The target was a heparinase II/III-like C-terminal domain-containing protein from Caulobacteraceae, and the sequence used may represent a single domain of it.

Target sequence: MAIRFHLAPNVRATIARDQRSVLIQGPTTPAWWLRNDAAEVAIEHSVHYEDGLPRQTSQVVLRARAPAGAGARIRWKLAQVPPQA

Its site combined hydrophobic and aromatic side chains on β-strands with neighbouring loops and exposed backbone available for hydrogen bonding. The binder was a nanobody of 121 residues, numbered here sequentially along the chain.

Starting design: EVQLVESGGGLVQAGGFLRLSCELRGSTLSGIFMAWFRQAPGKEREFVAGMDSKPRYAEFVKGRFTISRDNAKSTVYLQMSSLKPEDTAIYFCARRLALFSGYGPSDFAYWGRGTQVTVSS

Backbone model:
């Protein structure tokens, strides 16, 4: 089982040192933490089509160890990073 | 706090029409991709239609539904026509984060409670 978060162009994802949390940052928006209990977290290529033109992007992929449909589940949540002084 | 409030669901005969509304509270619609998803019993939630400045539709819509928005009222609409029993589902309004570009449920961070649409034969 895999859950995919397709990122908009110019958005970056960085896997934190705990190899679980993912920091997702755009150029002009607040950053977000993607906290999760997945067995594996990876950043893979993705493509976004805008007006028929492809744009290279990334996706965050959360994977469970168990096969899909057999009761496997991944919990996740998004939490905005507060602006800090 | 961002809230999405759906309305307009109900029971309708096949071939009929309904208009669903989704009010976005706590934010403006400007620059935001809003979408309708639906979930029939025993099925996964599926994309129906979405819009920022330009509409997007799932293939099964086949021109029967129209998404629109009224920025002054912070409201997104789904005009449904030629309804079929297969359209029976809970319809959810959702807002995609600007960081995401997909049309799957995981790309959407804010969800309404849903409004039931039931189409009888």
């Amino acid at each position: 089982m895999a859950i995919r978060f397709h990122l908009a162009p110019n958005v970056r994802a960085t896997i934190a040192r705990d190899q679980r949390s993912v920091l997702i940052q755009g150029p002009t928006t607040p950053a977000w933490w993607l906290r999760n209990d997945a067995a594996e977290v990876a950043i893979e290529h993705s493509v976004h089509y805008e007006d028929g033109l492809p744009r290279q992007t990334s996706q965050v992929v959360l994977r469970a160890r168990a096969p899909a449909g057999a009761g496997a589940r991944i919990r996740w949540k998004l939490a905005q990073v507060p602006p800090q002084a | 706090e961002v809230q999405l409030v759906e309305s307009g669901g109900g029971l309708v005969q096949a071939g009929g029409f309904l208009r669903l509304s989704c009010e976005l509270r706590g934010s403006t619609l400007s620059g935001i991709f809003m979408a309708w998803f639906r979930q029939a019993p025993g099925k996964e939630r599926e994309f129906v239609a979405g819009m920022d400045s330009k509409p997007r539709y799932a293939e099964f819509v086949k021109g029967r539904f129209t998404i629109s928005r009224d920025n002054a009222k912070s409201t997104v609409y789904l005009q449904m026509s030629s309804l079929k029993p297969e359209d029976t589902a809970i319809y959810f309004c959702a807002r995609r984060l600007a960081l995401f570009s997909g049309y799957g449920p995981s790309d959407f961070a804010y969800w309404g409670r849903g409004t039931q649409v039931t189409v009888s034969s």

Every structure and every verdict on binding below came from computation, not measurement.

In the starting model, the binder relied mostly on CDR3. Its L99 formed a backbone-to-backbone hydrogen bond with target A8 and lay against V11, I24, Q25 and W32, while its F100 sat among target F5, L7, I24 and L78. Binder S101 hydrogen-bonded to the target backbone at H6 and L7, and binder S106 did so at R4. Binder L97 rested on target W32, and K54 in CDR2 formed a salt bridge with target D51.

With A109→M/Y110→W in place, the binder was predicted to outbind the starting design, and both mutations were kept. In CDR3, A109 had only grazed target L78, whereas the longer, flexible methionine lay against the ring of target W32. Binder Y110 had brushed W32, but W110 made no lasting contact. Methionine was the likelier contributor, although the two were not tested separately.

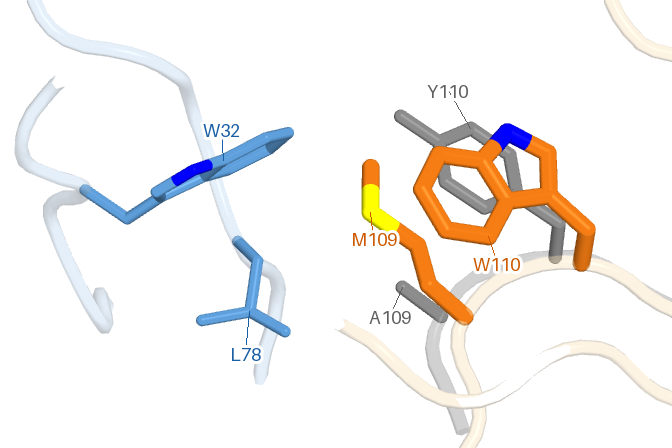
A109→M/Y110→W beside target W32 and L78, with old side chains in gray, new ones in orange and target residues in blue. In every panel, a dashed line is a polar contact in that particular model; a bond that most other predictions lack is treated as absent in the text.

Introducing A98→P/L99→M gave a decline in predicted binding relative to the best design so far. Proline settled against target T29, where alanine had only skimmed target A8, and methionine reproduced leucine's backbone bond and its packing with target V11, I24 and W32. These contacts did not explain the decline.

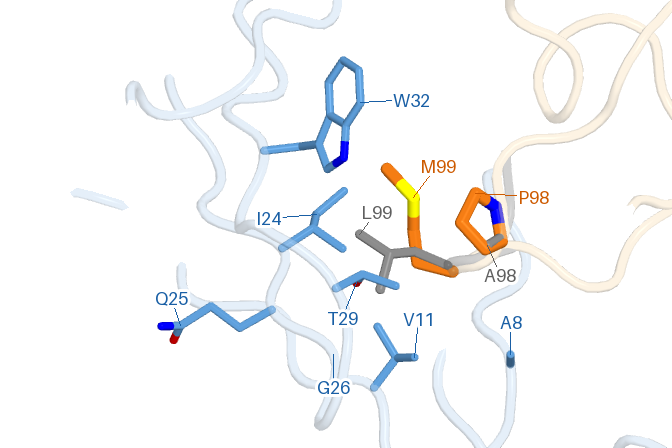
A98→P/L99→M near target A8, V11, I24, T29 and W32.

According to the prediction, the A98→P/S106→A mutant bound worse than the best design so far. Binder A106 stayed against target F5 but, lacking a hydroxyl, gave up the hydrogen bond to the backbone of target R4. Proline made only glancing contact with target A8 and T29, perhaps too little to compensate.

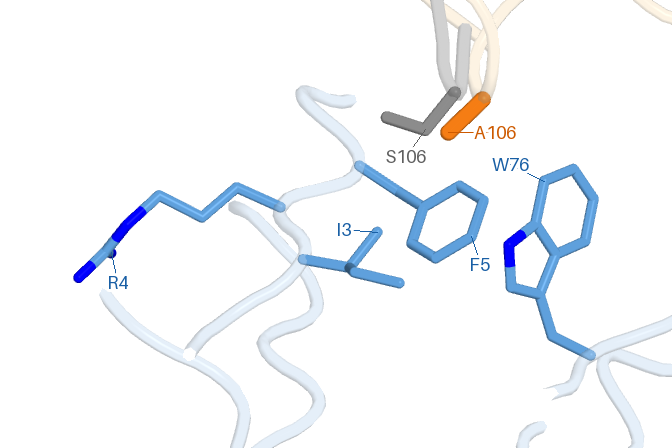
S106→A with target I3, R4, F5 and W76.

With A98→P/S106→E, the binder was expected to underperform the best design so far. The mutant could not be placed reliably, so its contacts were unknown. A charged glutamate may have been ill suited to the serine's place against the aromatic ring of target F5, but the proline could also have contributed.

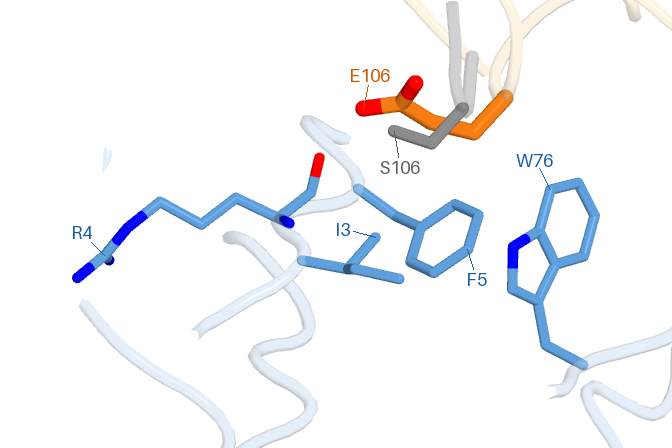
S106→E with target I3, R4, F5 and W76.

Introducing S106→T/D107→N lowered predicted binding. Threonine lay against target F5 and W76 but lacked serine's bond to target R4. Binder D107 had lightly touched target R4, F5 and H6, and asparagine brushed only H6. The lost bond may have outweighed the added packing, which included binder M109 reaching target L78.

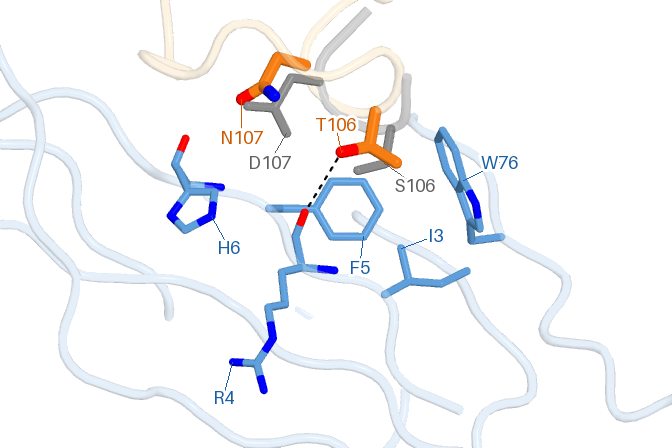
S106→T/D107→N near target R4, F5, H6 and W76.

The L97→Y/S101→R mutant was computed to bind far worse than the best design so far, and it yielded no dependable model of the complex. Binder L97 had rested on target W32, and S101 had fitted closely along the target backbone at H6 and L7. Enlarging both side chains at once may have crowded the loop.

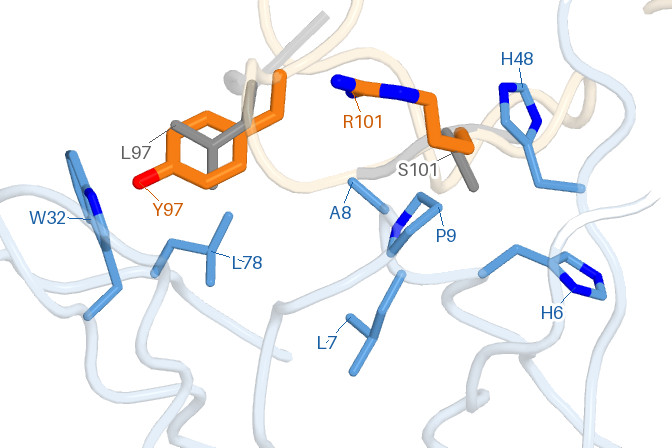
L97→Y/S101→R among target H6, L7, W32, H48 and L78.

With S106→A/D107→S in place, the binder was predicted to outbind the best design so far, and both mutations were carried forward. Alanine lost the bond to target R4 but nestled against target F5 and W76, while S107 made no persistent contact. The R4 bond was therefore dispensable in this model. A methyl group beside aromatic rings, together with removal of a nearby charge, plausibly suited this nonpolar patch.

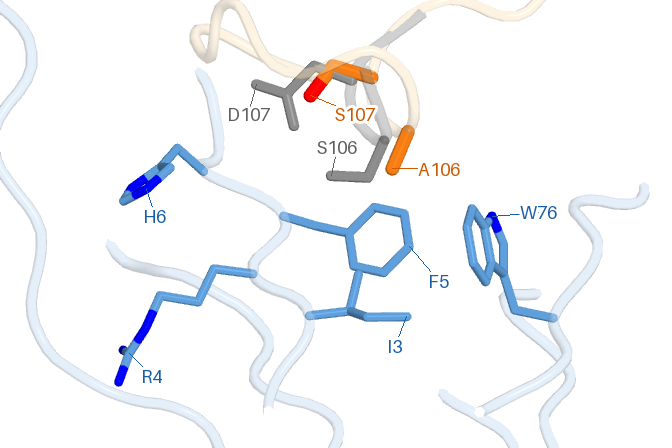
S106→A/D107→S near target R4, F5, H6 and W76.

Introducing F100→Y/S101→M brought a steep decline in predicted binding, with no trustworthy placement on the target. Binder F100 had been surrounded by target F5, L7, I24 and L78, where a tyrosine hydroxyl would probably be costly to bury. Methionine also removed the serine hydroxyl beside the backbone of target L7, so either change could have been responsible.

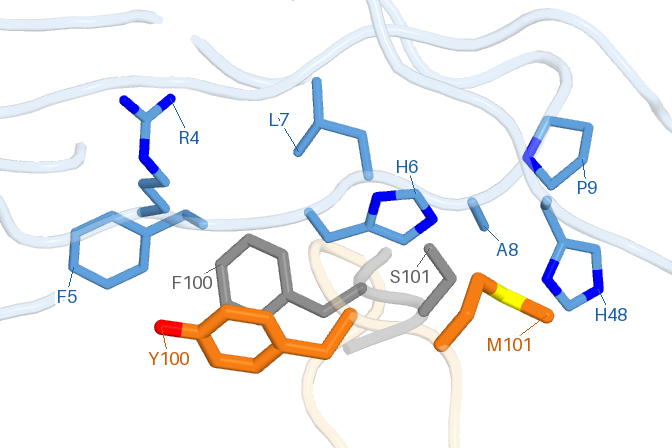
F100→Y/S101→M with target F5, H6, L7, A8 and H48.

According to the prediction, the L99→I/M109→P mutant bound less well than the best design so far. Isoleucine preserved leucine's contacts, but proline lost methionine's hold on target W32. Binder A106 also left target F5 and W76, and binder S101 lost its bond to target L7, suggesting a shifted loop. A new salt bridge from binder K54 to target E50 apparently did not compensate.

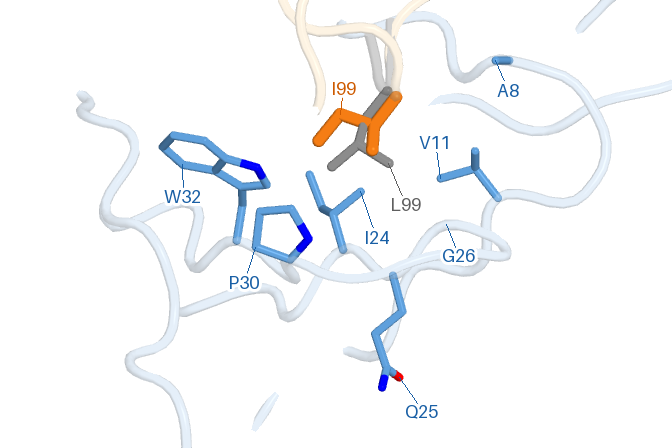
L99→I among target A8, V11, I24 and W32.

Carrying L97→I/S101→R, the binder was predicted to fall short of the best design so far. Isoleucine retained target W32 and added L78, and binder W110 also reached W32. Arginine kept the backbone pairing with target H6 and lay along L7, A8 and H48, but lacked serine's hydrogen bond to L7. The extra packing may not have repaid the cost of accommodating a long, charged side chain.

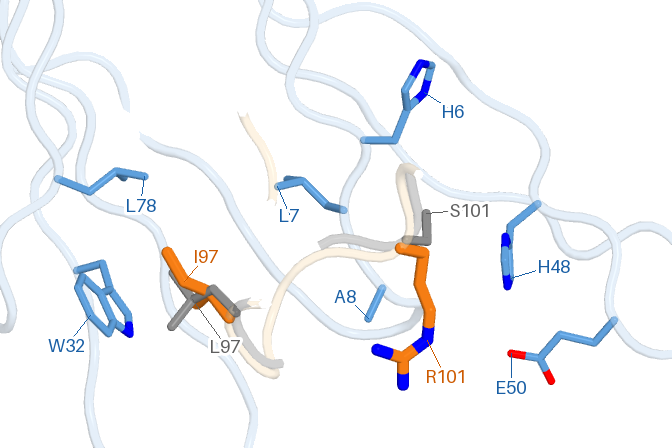
L97→I/S101→R beside target H6, L7, W32, H48 and L78.

Introducing L99→Y/F100→Q produced a large drop in computed binding, and the mutant's position was uncertain. The original pair had covered the target's hydrophobic centre, including V11, I24, F5 and L7. A bulkier tyrosine and a polar glutamine probably matched that surface poorly.

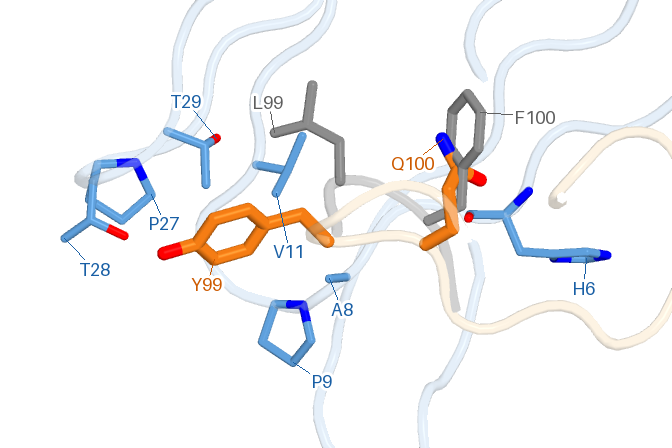
L99→Y/F100→Q, laid onto the earlier design's pose, near target H6, A8, V11 and T29.

The A98→P/L99→M mutant, now made on the design containing A106 and S107, was predicted to bind better than the best design so far and replaced it. Proline again turned a passing contact into packing against target T29, and methionine retained target A8, V11, I24 and W32. The same pair had been unfavorable earlier with the same contacts, so its value seemed to depend on the rest of CDR3, perhaps through loop conformation.

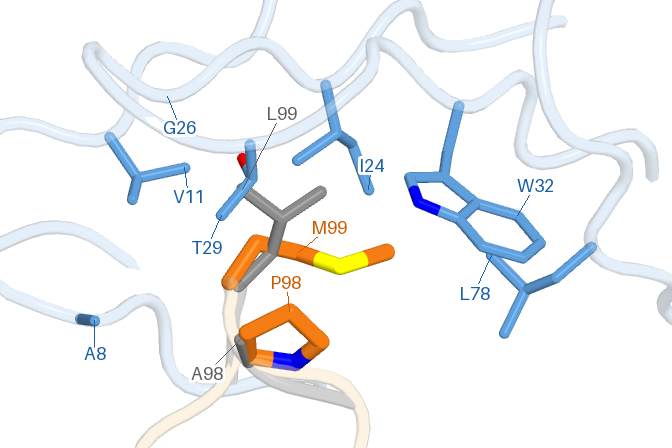
A98→P/L99→M with target A8, V11, I24, T29, W32 and L78.

With L97→G/Y103→R/S107→V in place, the binder was predicted to surpass the best design so far, and all three mutations were retained. Valine packed against target F5, which serine had only grazed. Glycine surrendered the contact with target W32, and position 103 had no stable partner before or after.

Elsewhere, target E50 gained a salt bridge from binder R96 and a hydrogen bond to its backbone from binder R56, although the like-charged binder D52 also came close. Binder K54 lost target D51, and binder S101 lost its L7 bond and A8 packing. The interface seemed to have resettled, and no single mutation could be credited.

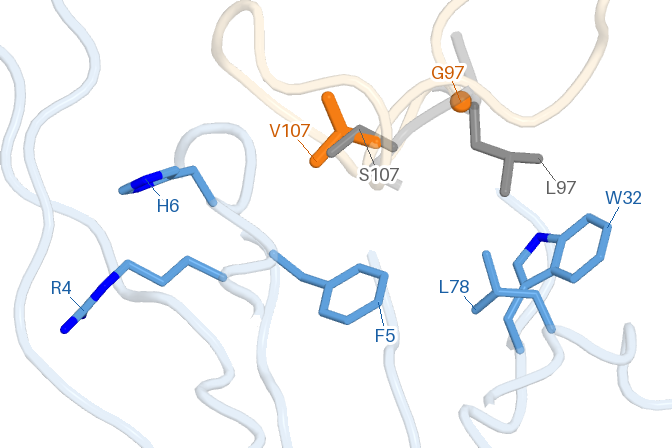
L97→G and S107→V near target F5, H6, W32 and L78.

Introducing R56→Y/R96→N, in CDR2 and CDR3 respectively, sharply reduced predicted binding. Both arginines had held target E50, and neither replacement engaged the target steadily. The backbone bond from binder G102 to E50 also disappeared, as did the packing of binder V107 on target F5. This suggested that the arginines, as a pair, anchored the acidic loop.

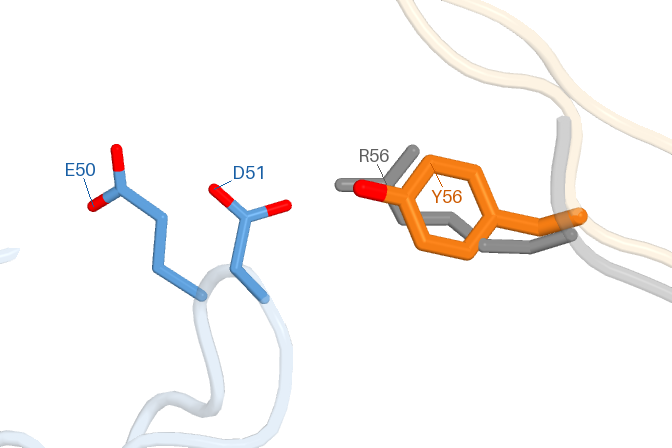
R56→Y beside target E50 and D51.

According to the prediction, the M99→L/S101→P mutant bound far worse than the best design so far, and no reliable complex emerged. Binder S101 had paired with the backbone of target H6 and hydrogen-bonded to target H48. Proline has neither an amide hydrogen nor a hydroxyl, making it the likelier cause, particularly as leucine had fitted position 99 before.

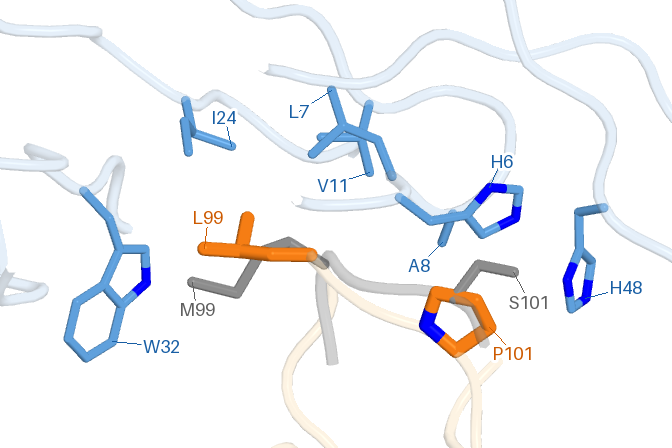
M99→L/S101→P among target H6, A8, V11, I24, W32 and H48.

With F33→I/P98→A/A106→R, the binder was expected to fall far behind the best design so far. In CDR1, isoleucine lost phenylalanine's faint contact with target E50, while in CDR3 alanine loosened the contact with target T29. Arginine kept target F5 and W76 and added I3. Binder R56 and R96 both released E50, which may have mattered more than the local changes.

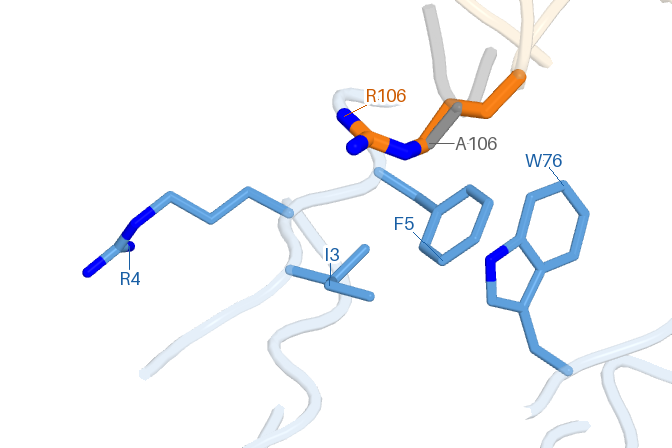
A106→R with target I3, R4, F5 and W76.

Introducing P98→A/M99→L/S101→K caused a large decline in modelled binding. Alanine lost target T29, whereas leucine kept methionine's contacts and added target Q25. Lysine preserved the backbone pairing with target H6 but not the hydrogen bond to H48. Binder R56, R96 and G102 all lost their bonds to target E50, suggesting a disturbance beyond the mutated positions.

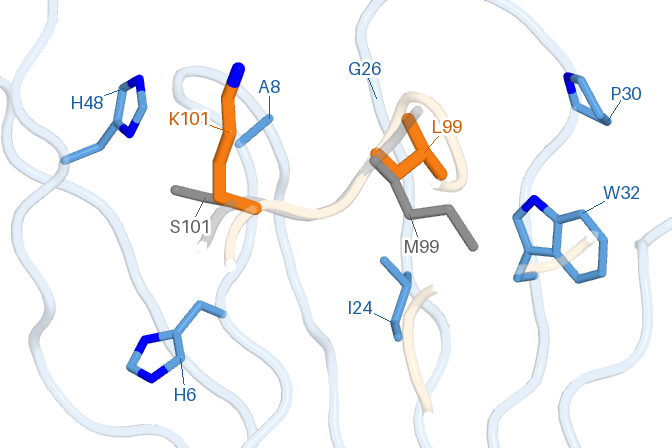
M99→L and S101→K near target H6, A8, I24, W32 and H48.

The P98→R/G102→W mutant was predicted to bind much worse than the best design so far. Arginine only skimmed target A8 and T29, in place of proline's packing on T29. Tryptophan brushed target H48 and lost glycine's backbone bond to target E50, from which binder R56 and R96 also detached. There may have been too little room for a large ring beside that loop.

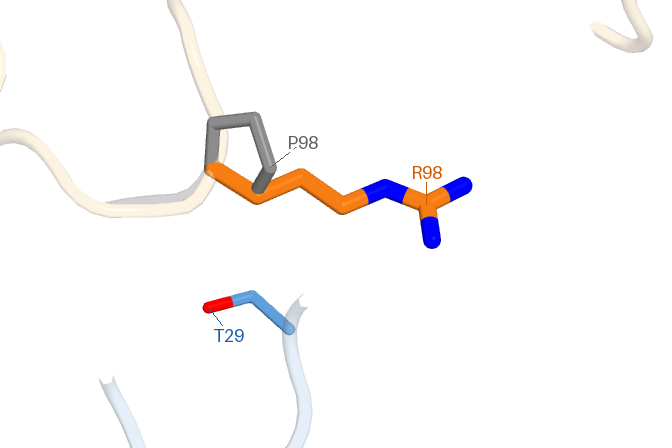
P98→R beside target T29.

The best design overall thus carried L97→G/A98→P/L99→M/Y103→R/S106→A/D107→V/A109→M/Y110→W. Its interface was modelled with confidence, and it was predicted to bind far better than the starting design.

Final design: EVQLVESGGGLVQAGGFLRLSCELRGSTLSGIFMAWFRQAPGKEREFVAGMDSKPRYAEFVKGRFTISRDNAKSTVYLQMSSLKPEDTAIYFCARRGPMFSGRGPAVFMWWGRGTQVTVSS

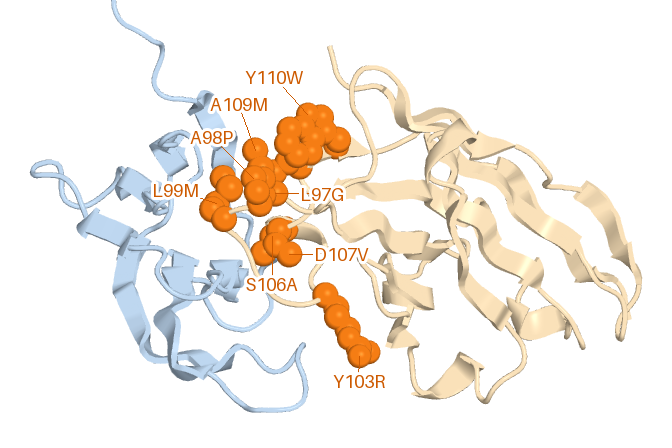
The final complex, with the target in pale blue, the binder in pale orange and side chains that differ from the start as orange spheres.

Taken together, the predictions favored a CDR3 that paired with the target backbone while covering the hydrophobic surface beside it. Binder positions 99 to 101 formed the core: methionine or leucine at 99 against target V11, I24 and W32, phenylalanine at 100 among target F5, L7, I24 and L78, and a small serine at 101 beside target H6 and H48. Around this core, they favored compact nonpolar residues at 106 and 107 over target F5, methionine at 109 against target W32 and, in a compatible loop, proline at 98 against target T29. At the polar edge, they favored binder R56, R96 and G102 holding target E50. The mutations at 97, 103 and 110 left no steady contact in the final model, so their roles remained unclear.

Because mutations were always combined, the features to avoid were inferences: polar groups at 100, long side chains or proline at 101, bulk at 102, charge at 106, proline at 109, and changes that detached the binder's arginines from target E50.